Target, a PaaI family thioesterase from Parvularcula: MSDQPQPLAPAVAMAFEGIQNAFMKEHPLFTQMAPKPLRVGRGELIVRITPTETFLDGDGVHSGLMTILLDTVMGMATWADLDEFSPLATINLQTDVYENASVGKHVIIEATCEGIRDDVSIVRGKATSEDGTLLATGAGTFMVGTRSAQVSRI

Starting minibinder: MPKYRIIINLKVDEKTKELYIQISVYAPKKDKRRIYRLLEPYFPGDVKKVNGKLYLYSGGKFSVFYKF

Folding the sequences together gives this model.
């Protein structure tokens, strides 16, 4: 990511602000994890979350959570790269989980849209603990535009 | 060397032409069912066994985000 984020397209910025507020206030998963946007720019997002006891599974935070978080943040990074807001759907996402997060410890989720070609975004992401430990990585593609509307939930 | 690999794929049923999601979990057997259960609220569907492997199949529709 560059030192300075590139501003969102004006039409997207307005829609994106509403979506971020909804995640912070209404999303059944994120509202439990004190989400804080750390960086927002064209094709890039960094979000901090803090898992709670609700997500414990054995000696750590449930590993499937990282897939959900990466899918969400990587999709939002695609929205952040658009000139106009559009529906979005996951085509393919591979997540590799290396370590469990810990309850009460911050997780930094970073996603970058590498580009959009023929209404398909190419996106990568990662989740790290606050101390820099790699927790999970993601790589995937998302469909944007009118073709995605029939499979999008937004 | 990841502990788990979880793959989400959009697929087309060749007979019905409906879109669906297949989620594949590559993990130790003791962890697979548990991981699928965490994913089901976000990708609602059925866990099915195909050729000896478990997958989560989410209906003819899916999304990247929850509705608000």
């Amino acid at each position: 990511m560059s030192d300075q984020p590139q501003p969102l397209a004006p039409a997207v910025a307005m829609a994106f602000e509403g979506i971020q507020n909804a995640f912070m206030k209404e999303h059944p998963l994120f509202t439990q994890m004190a989400p804080k946007p750390l960086r927002v720019g064209r094709g890039e997002l960094i979000v901090r979350i803090t898992p709670t006891e609700t997500f414990l599974d054995g000696d750590g935070v449930h590993s499937g959570l990282m897939t959900i978080l990466l899918d969400t943040v990587m999709g939002m990074a695609t929205w952040a790269d658009l000139d106009e807001f559009s529906p979005l759907a996951t085509i393919n996402l591979q997540t590799d989980v290396y370590e469990n997060a810990s309850v009460g410890k911050h997780v930094i989720i970073e996603a970058t849209c590498e580009g959009i070609r023929d209404d398909v975004s190419i996106v990568r992401g990662k989740a790290t603990s606050e101390d820099g430990t790699l927790l999970a990585t993601g790589a995937g593609t998302f469909m944007v535009g009118t073709r995605s509307a029939q499979v999008s939930r937004i | 060397m990841p502990k788990y690999r979880i793959i989400i794929n959009l697929k087309v049923d060749e007979k019905t032409k409906e879109l669906y999601i297949q989620i594949s979990v590559y993990a130790p057997k003791k962890d697979k069912r548990r991981i699928y259960r965490l994913l089901e609220p976000y990708f609602p569907g059925d866990v099915k066994k195909v050729n000896g492997k478990l997958y989560l199949y989410s209906g003819g529709k899916f999304s990247v985000f929850y509705k608000f």

All structures and binding outcomes here are computed, and none has been measured in an experiment.

## Step 1

Problem: The starting binder is the first template, the best design so far. Its Leu19, in strand 2, packs against target Val151. Is it predicted to bind better with p.Leu19Pro?

Solution: Yes, better, and this variant becomes the template. Pro19 only grazes target Ser148 and Gln150. Elsewhere, binder Leu39 meets target Gly64, and binder Lys61 forms a salt bridge with target Asp71 and a hydrogen bond to Thr90. The benefit may be indirect, with the rigid proline adjusting how the binder sits.

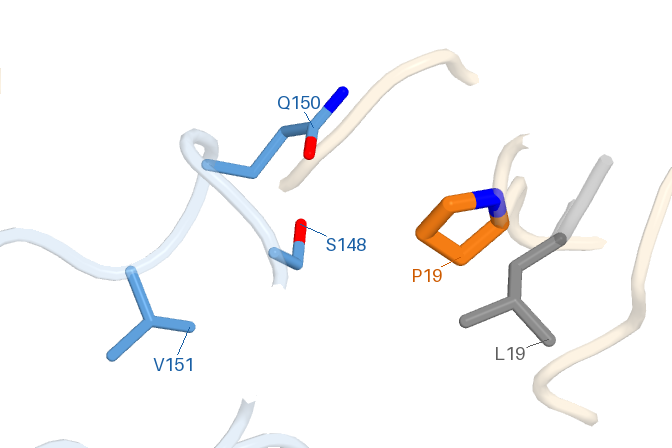
The p.Leu19Pro site with target Ser148, Gln150 and Val151, showing the old side chain in gray, the new one in orange and target residues in blue. Here and below, any dashes link polar atoms that lie close in one sampled model; only those that persist from model to model count as bonds in the text.

## Step 2

Problem: Binder Ile8, in strand 1, pairs backbones with target Leu93 and packs against it. Would p.Ile8Val bind more weakly or more strongly than the template?

Solution: More weakly, the prediction says. Val8 keeps the pairing but loses the packing, the binder shifts, and its Lys61 leaves the target. In this template, the smaller side chain probably fills the space less well.

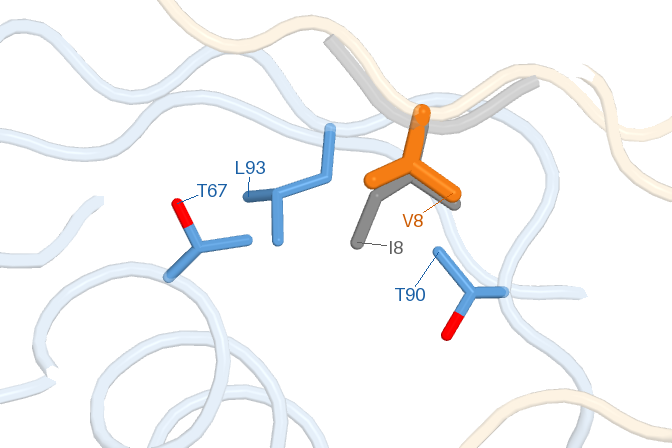
The p.Ile8Val site with target Thr67, Thr90 and Leu93.

## Step 3

Problem: Binder Ile35, in helix 1, lightly brushes target Ser63 and Gly64. Does p.Ile35His improve predicted binding?

Solution: No, it worsens. His35 finds no lasting partner, the binder moves, and its Leu39 comes off target Gly64 and Ile68. A polar ring may seat the helix less well than an aliphatic side chain.

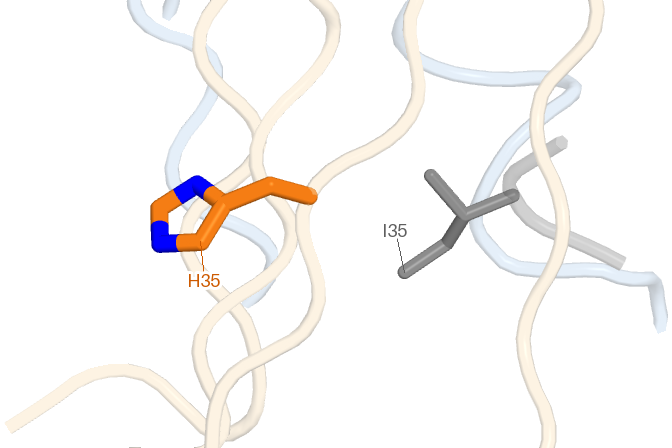
The p.Ile35His site, with the old binder overlaid on the new pose and no target residue close enough to draw.

## Step 4

Problem: Binder Val47, in strand 3, has no steady contact with the target. Is p.Val47Pro expected to enhance or reduce affinity?

Solution: It is expected to reduce it. Pro47 makes no lasting contact either, so local contacts do not explain the result. Proline lacks a backbone NH and may disturb the binder's own sheet here.

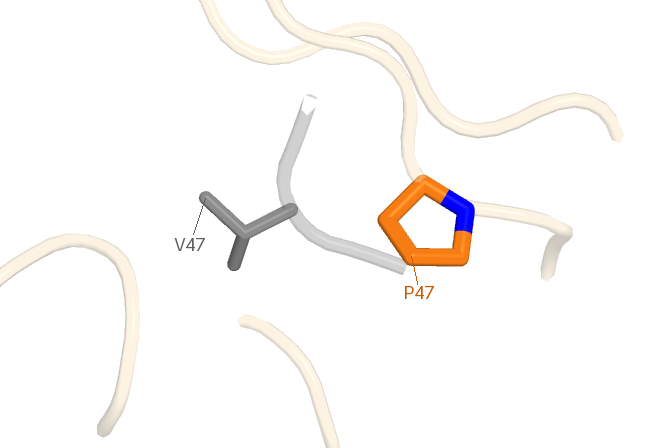
The p.Val47Pro site, with no target residue close enough to draw.

## Step 5

Problem: Binder Met1 just reaches target Tyr98. Is binding predicted to be better with p.Met1Gly?

Solution: No, about the same, so the template stays. Gly1 also skims Tyr98. The binder shifts, its Phe43 meets target Arg153, and its Lys61 loses target Asp71 and Thr90. Neither the terminal side chain nor those lysine bonds seem essential.

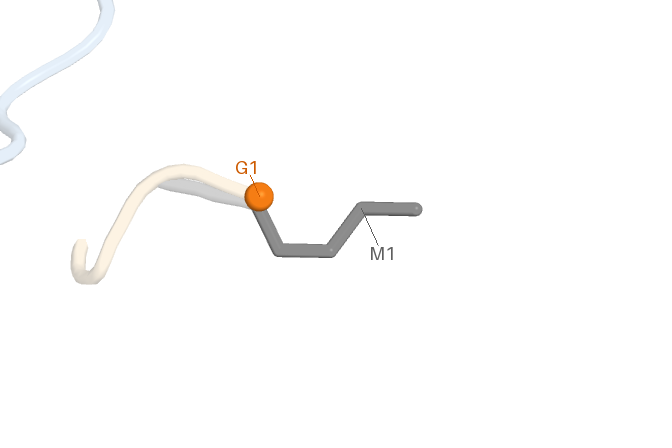
The p.Met1Gly site, with no target residue close enough to draw.

## Step 6

Problem: Binder Ile8 packs on target Leu93, binder Tyr36 in helix 1 has no steady target partner, and binder Gly60 in a loop grazes target Gln150. Would combining p.Ile8Val, p.Tyr36Phe and p.Gly60Lys weaken or strengthen binding?

Solution: Weaken it, according to the prediction. Val8 again loses the Leu93 packing, while Phe36 and Lys60 add no contacts. Valine alone gives a setback in step 2 and may account for this one.

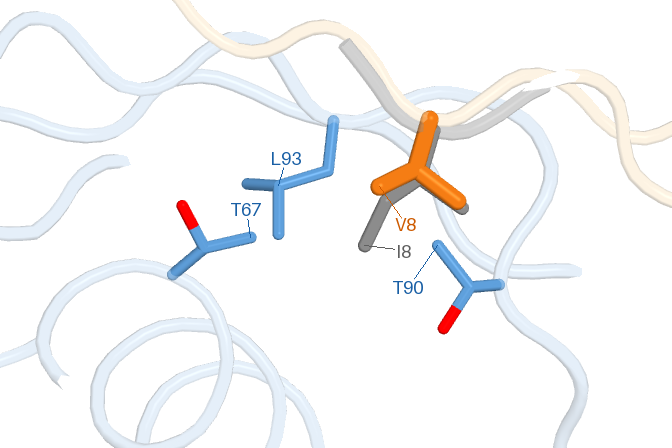
The p.Ile8Val site with target Thr67, Thr90 and Leu93.

## Step 7

Problem: Binder Asn9, in strand 1, hydrogen-bonds to target Asn92. In the binder's final loop, Ser63 has no steady target contact and Tyr66 rests on target Ser152. Do p.Asn9Ser, p.Ser63Tyr and p.Tyr66Leu improve predicted binding?

Solution: No, it gets worse. Ser9 still bonds to target Asn92, Tyr63 brushes target Ser152, and Leu66 packs on target Ile154. The loop may fit less well, but no single substitution can be blamed.

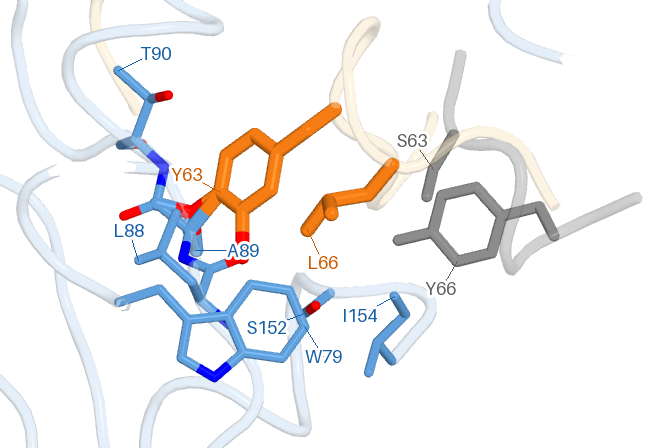
The p.Tyr66Leu and p.Ser63Tyr sites, with the old binder overlaid on the new pose, near target residues including Trp79, Ser152 and Ile154.

## Step 8

Problem: Binder Tyr4, in strand 1, packs on target Ser63 and Val97 and pairs backbones with the latter. Binder Ile8 packs on target Leu93, and binder Pro41 in helix 1 has no steady target contact. Are p.Tyr4Asp, p.Ile8Val and p.Pro41Leu together expected to enhance or reduce affinity?

Solution: They are expected to enhance it, and all three join Pro19 in the new template. Asp4 keeps the pairing and hydrogen-bonds to target Ser63, as does neighboring binder Lys3. Val8 loses its packing but gains a backbone hydrogen bond to target Asn92, and Leu41 packs on target Leu29.

Aspartate suits a hydroxyl partner, while leucine offers a hydrophobic surface and favors a helix more than proline does. These gains may offset valine's earlier cost, though the credit cannot be divided.

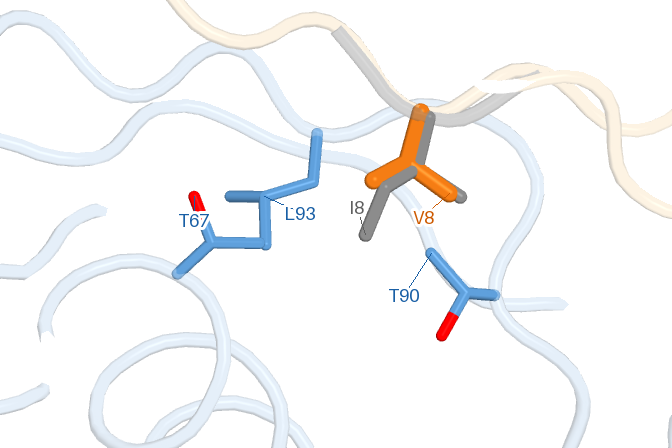
The p.Ile8Val site with target Thr67, Thr90 and Leu93.

## Step 9

Problem: In this template, the binder's terminal Phe68 has no lasting target contact. Is binding predicted to be better with p.Phe68Val?

Solution: No, about the same, and the template is kept. Val68 is equally unengaged, suggesting that the ring contributes little.

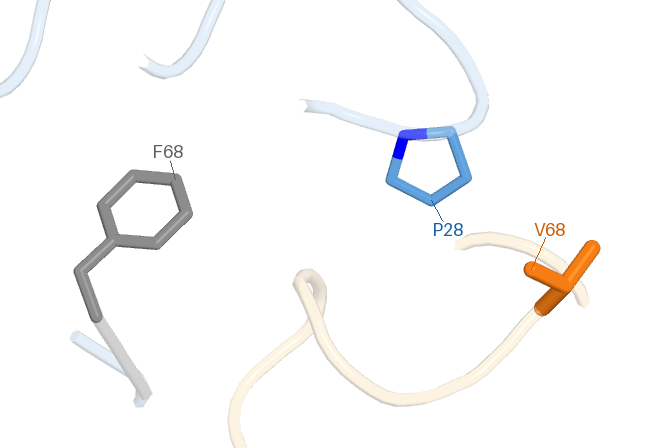
The p.Phe68Val site near target Pro28, with the old binder overlaid on the new pose.

## Step 10

Problem: In binder helix 1, Leu38 packs on target Phe55, His62, Gly64, Leu65 and Ile68, and Leu39 on target Gly64 and Thr67. Binder Tyr42 lies against target Leu29, Ile68 and Asp71 and hydrogen-bonds to Asp71 and Thr72. Would p.Leu38Phe, p.Leu39Ile and p.Tyr42Trp make binding weaker or stronger?

Solution: Much weaker, in the prediction. The binder shifts, Phe38 loses target Ile68, and Ile39 loses target Thr67. Trp42 reaches target Pro28 but, lacking tyrosine's hydroxyl, makes neither hydrogen bond. This helix face probably needs a close fit, though the three effects are not separated.

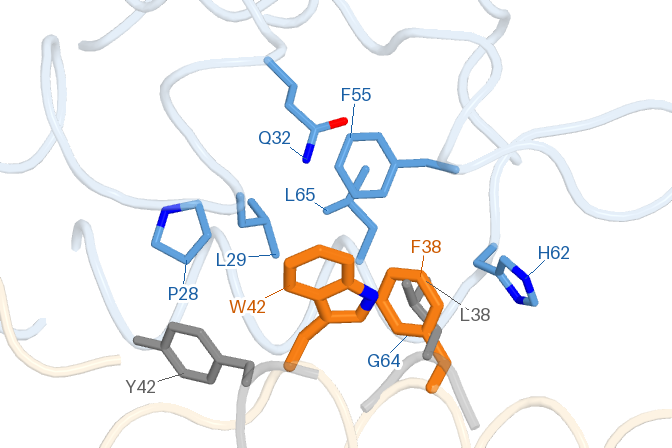
The p.Tyr42Trp and p.Leu38Phe sites with target residues including Pro28, Leu29, Phe55, His62 and Leu65.

## Step 11

Problem: Binder Ile6, in strand 1, pairs backbones with target Thr95 and packs on target Ser63 and Thr67. Does p.Ile6Met improve predicted binding?

Solution: No, it falls sharply. Met6 keeps the pairing and touches target Ser63, Gly64 and Thr95, but loses Thr67. Isoleucine's branched, strand-favoring shape probably fits better than a long, flexible chain.

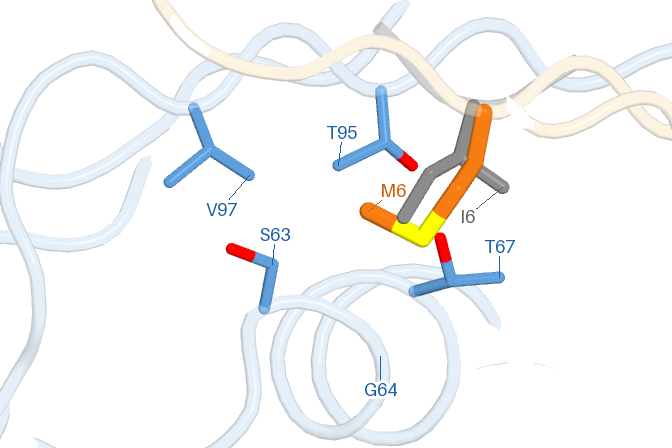
The p.Ile6Met site with target Ser63, Gly64, Thr67, Thr95 and Val97.

## Step 12

Problem: Binder Ile7 skims target Asn92 through Gln94. Binder Leu10 pairs backbones with target Ile91 and packs on Ile91 and Val151, while binder Leu41 rests on target Leu29. Are p.Ile7Pro, p.Leu10Thr and p.Leu41Pro expected to enhance or reduce affinity?

Solution: They are expected to reduce it greatly. The binder cannot be placed reliably, so its new contacts are unknown. Prolines could distort the pairing strand and the helix, and threonine offers less hydrophobic surface than leucine. Any of these may contribute.

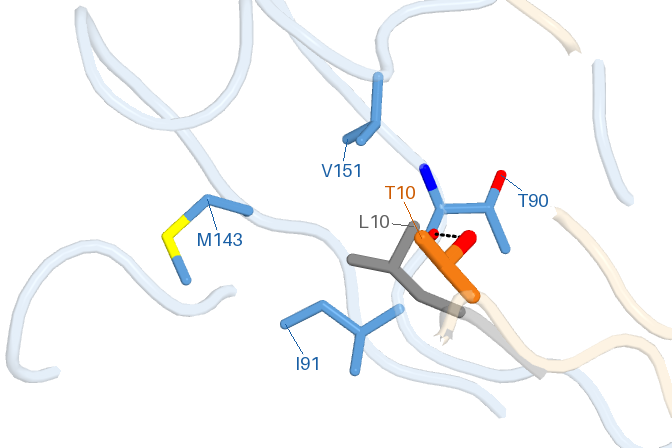
The p.Leu10Thr site with target Thr90, Ile91, Met143 and Val151.

## Step 13

Problem: Binder Phe68 still has no steady target partner. Is binding predicted to be better with p.Phe68Ala?

Solution: No, about the same, so the template stands. Ala68 makes no lasting contact, although binder Phe65 now meets target Ile19 and Phe23. As with valine, side-chain size seems unimportant at this terminus.

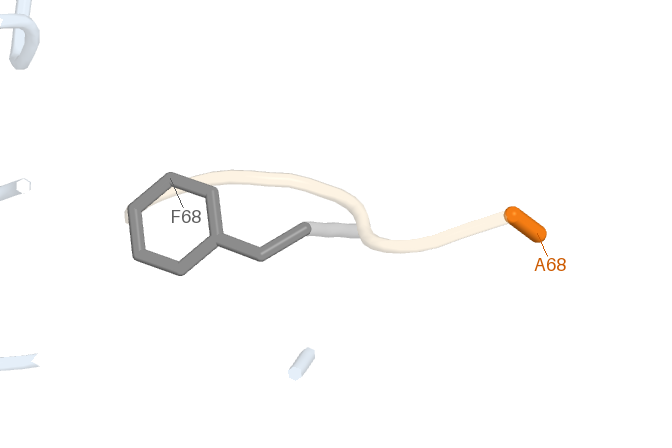
The p.Phe68Ala site, with the old binder overlaid on the new pose and no target residue close enough to draw.

## Step 14

Problem: Binder Leu39 sits against Gly64 and Thr67 in a target helix. Would p.Leu39Val bind more weakly or more strongly than the template?

Solution: Far more weakly, the prediction says. Val39 touches the same residues, but the binder shifts and its Leu41 and Tyr42 both come off target Leu29. Valine is shorter and branches next to the backbone, which may seat the helix poorly. Isoleucine, tried here in step 10, shares that branching.

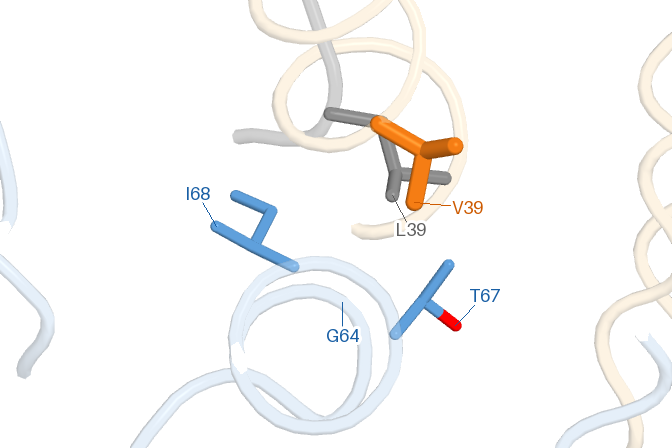
The p.Leu39Val site with target Gly64, Thr67 and Ile68.

## Step 15

Problem: Binder Glu18, in strand 2, has no steady target contact. In helix 1, binder Arg34 packs on target Asp57 and His62, forming a salt bridge with Asp57, and binder Ile35 touches target Ser63. Do p.Glu18Ala, p.Arg34Met and p.Ile35Trp improve predicted binding?

Solution: No, it drops steeply. None of the new residues holds a target contact, and the displaced binder's Leu38 leaves target Phe55. Neutral methionine cannot replace the salt bridge, and tryptophan, like histidine earlier, may fit position 35 poorly. Their separate costs are unknown.

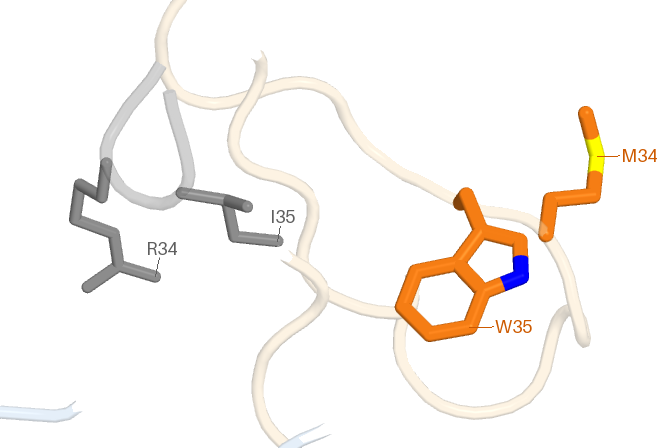
The p.Arg34Met and p.Ile35Trp sites, with the old binder overlaid on the new pose and no target residue close enough to draw.

## Step 16

Problem: Binder Val8 makes backbone hydrogen bonds with target Asn92 and Leu93. Binder Leu10 packs on target Ile91 and Val151, and binder Phe43, just past helix 1, on target Arg153. Are p.Val8Phe, p.Leu10Lys and p.Phe43Tyr expected to enhance or reduce affinity?

Solution: A large reduction is expected. Phe8 adds packing on target Thr67 and Leu93, but Lys10 loses target Val151 and the binder moves. Tyr43 turns to target Ile68 and bonds to Asp71, while binder Tyr42 loses its own bond to that aspartate. Crowding, a charge in a hydrophobic spot or competing tyrosines could each contribute.

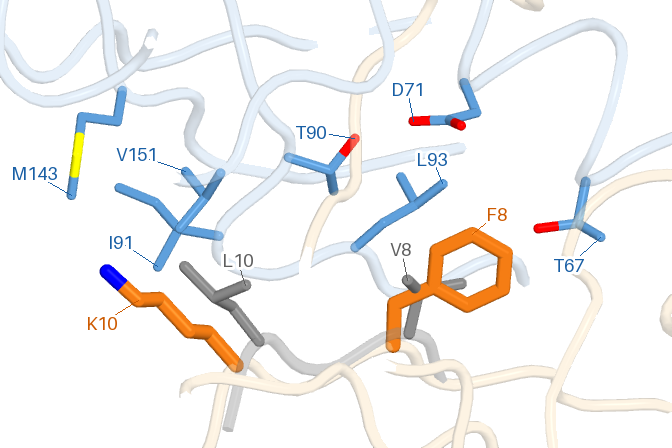
The p.Val8Phe and p.Leu10Lys sites with target residues including Thr67, Ile91, Leu93 and Val151.

## Step 17

Problem: Binder Pro19 now packs on target Val151, binder Ile21 in the same strand has no steady target contact, and binder Phe43 rests on target Arg153. Is binding predicted to be better with p.Pro19Arg, p.Ile21Tyr and p.Phe43Pro?

Solution: No, far worse. Arg19 touches target Ala149 instead, Tyr21 packs on target Thr90 and bonds to its backbone, and Pro43 makes no lasting contact. The binder shifts, and its Leu10, Leu41 and Tyr42 lose their respective links to target Val151, Leu29 and Asp71. The new contacts apparently cannot repay these losses, and no one substitution is isolated.

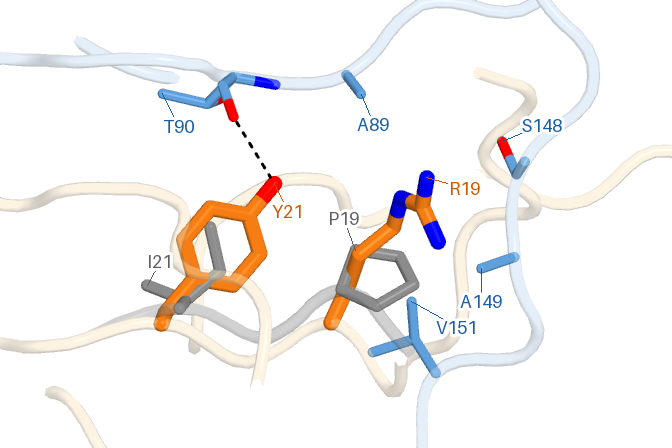
The p.Pro19Arg and p.Ile21Tyr sites with target Ala89, Thr90, Ser148, Ala149 and Val151.

## The final design

The best design is the template from step 8, carrying p.Tyr4Asp, p.Ile8Val, p.Leu19Pro and p.Pro41Leu. It is predicted to bind far better than the starting binder, with a confidently modelled interface.

Final minibinder: MPKDRIIVNLKVDEKTKEPYIQISVYAPKKDKRRIYRLLELYFPGDVKKVNGKLYLYSGGKFSVFYKF

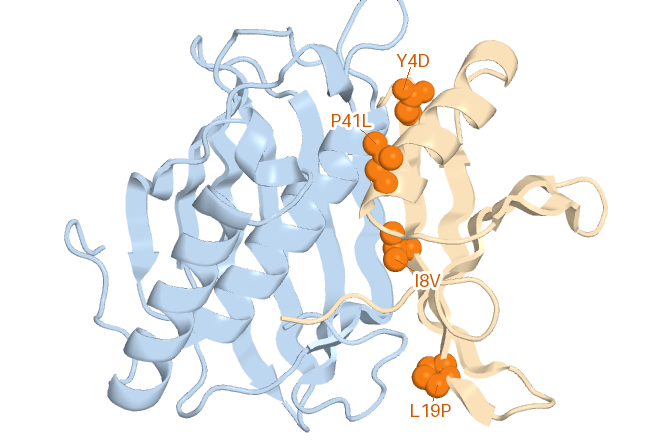
The whole final complex, with the target in pale blue, the binder in pale orange and side chains that differ from the start as orange spheres.

## What this target wants

The predictions favor a binder strand that pairs with target Ile91, Leu93, Thr95 and Val97 through binder positions 10, 8, 6 and 4. Isoleucine is clearly preferred to methionine at 6. The best design has hydrogen-bonding Asp4, Arg5 salt-bridged to target Asp96, and hydrophobic Leu10 joining Pro19 against target Val151. Val8 appears in an improved design only alongside Asp4 and Leu41.

They also favor a closely fitted binder helix: positive Arg34 beside target Asp57, aliphatic Ile35, Leu38 and Leu39 against the target's His62 to Ile68 stretch, Leu41 on target Leu29, and Tyr42 offering a hydroxyl to target Asp71 and Thr72. Several of these preferences rest on combined substitutions and remain tentative.

The predictions argue against valine at binder position 39, histidine at 35 and proline at 47 and, less certainly, against bulkier rings on the helix face, proline in the pairing strand and polar residues at 10. The terminal positions 1 and 68 tolerate smaller residues. Extra contacts appear to be a poor trade when they unseat the helix.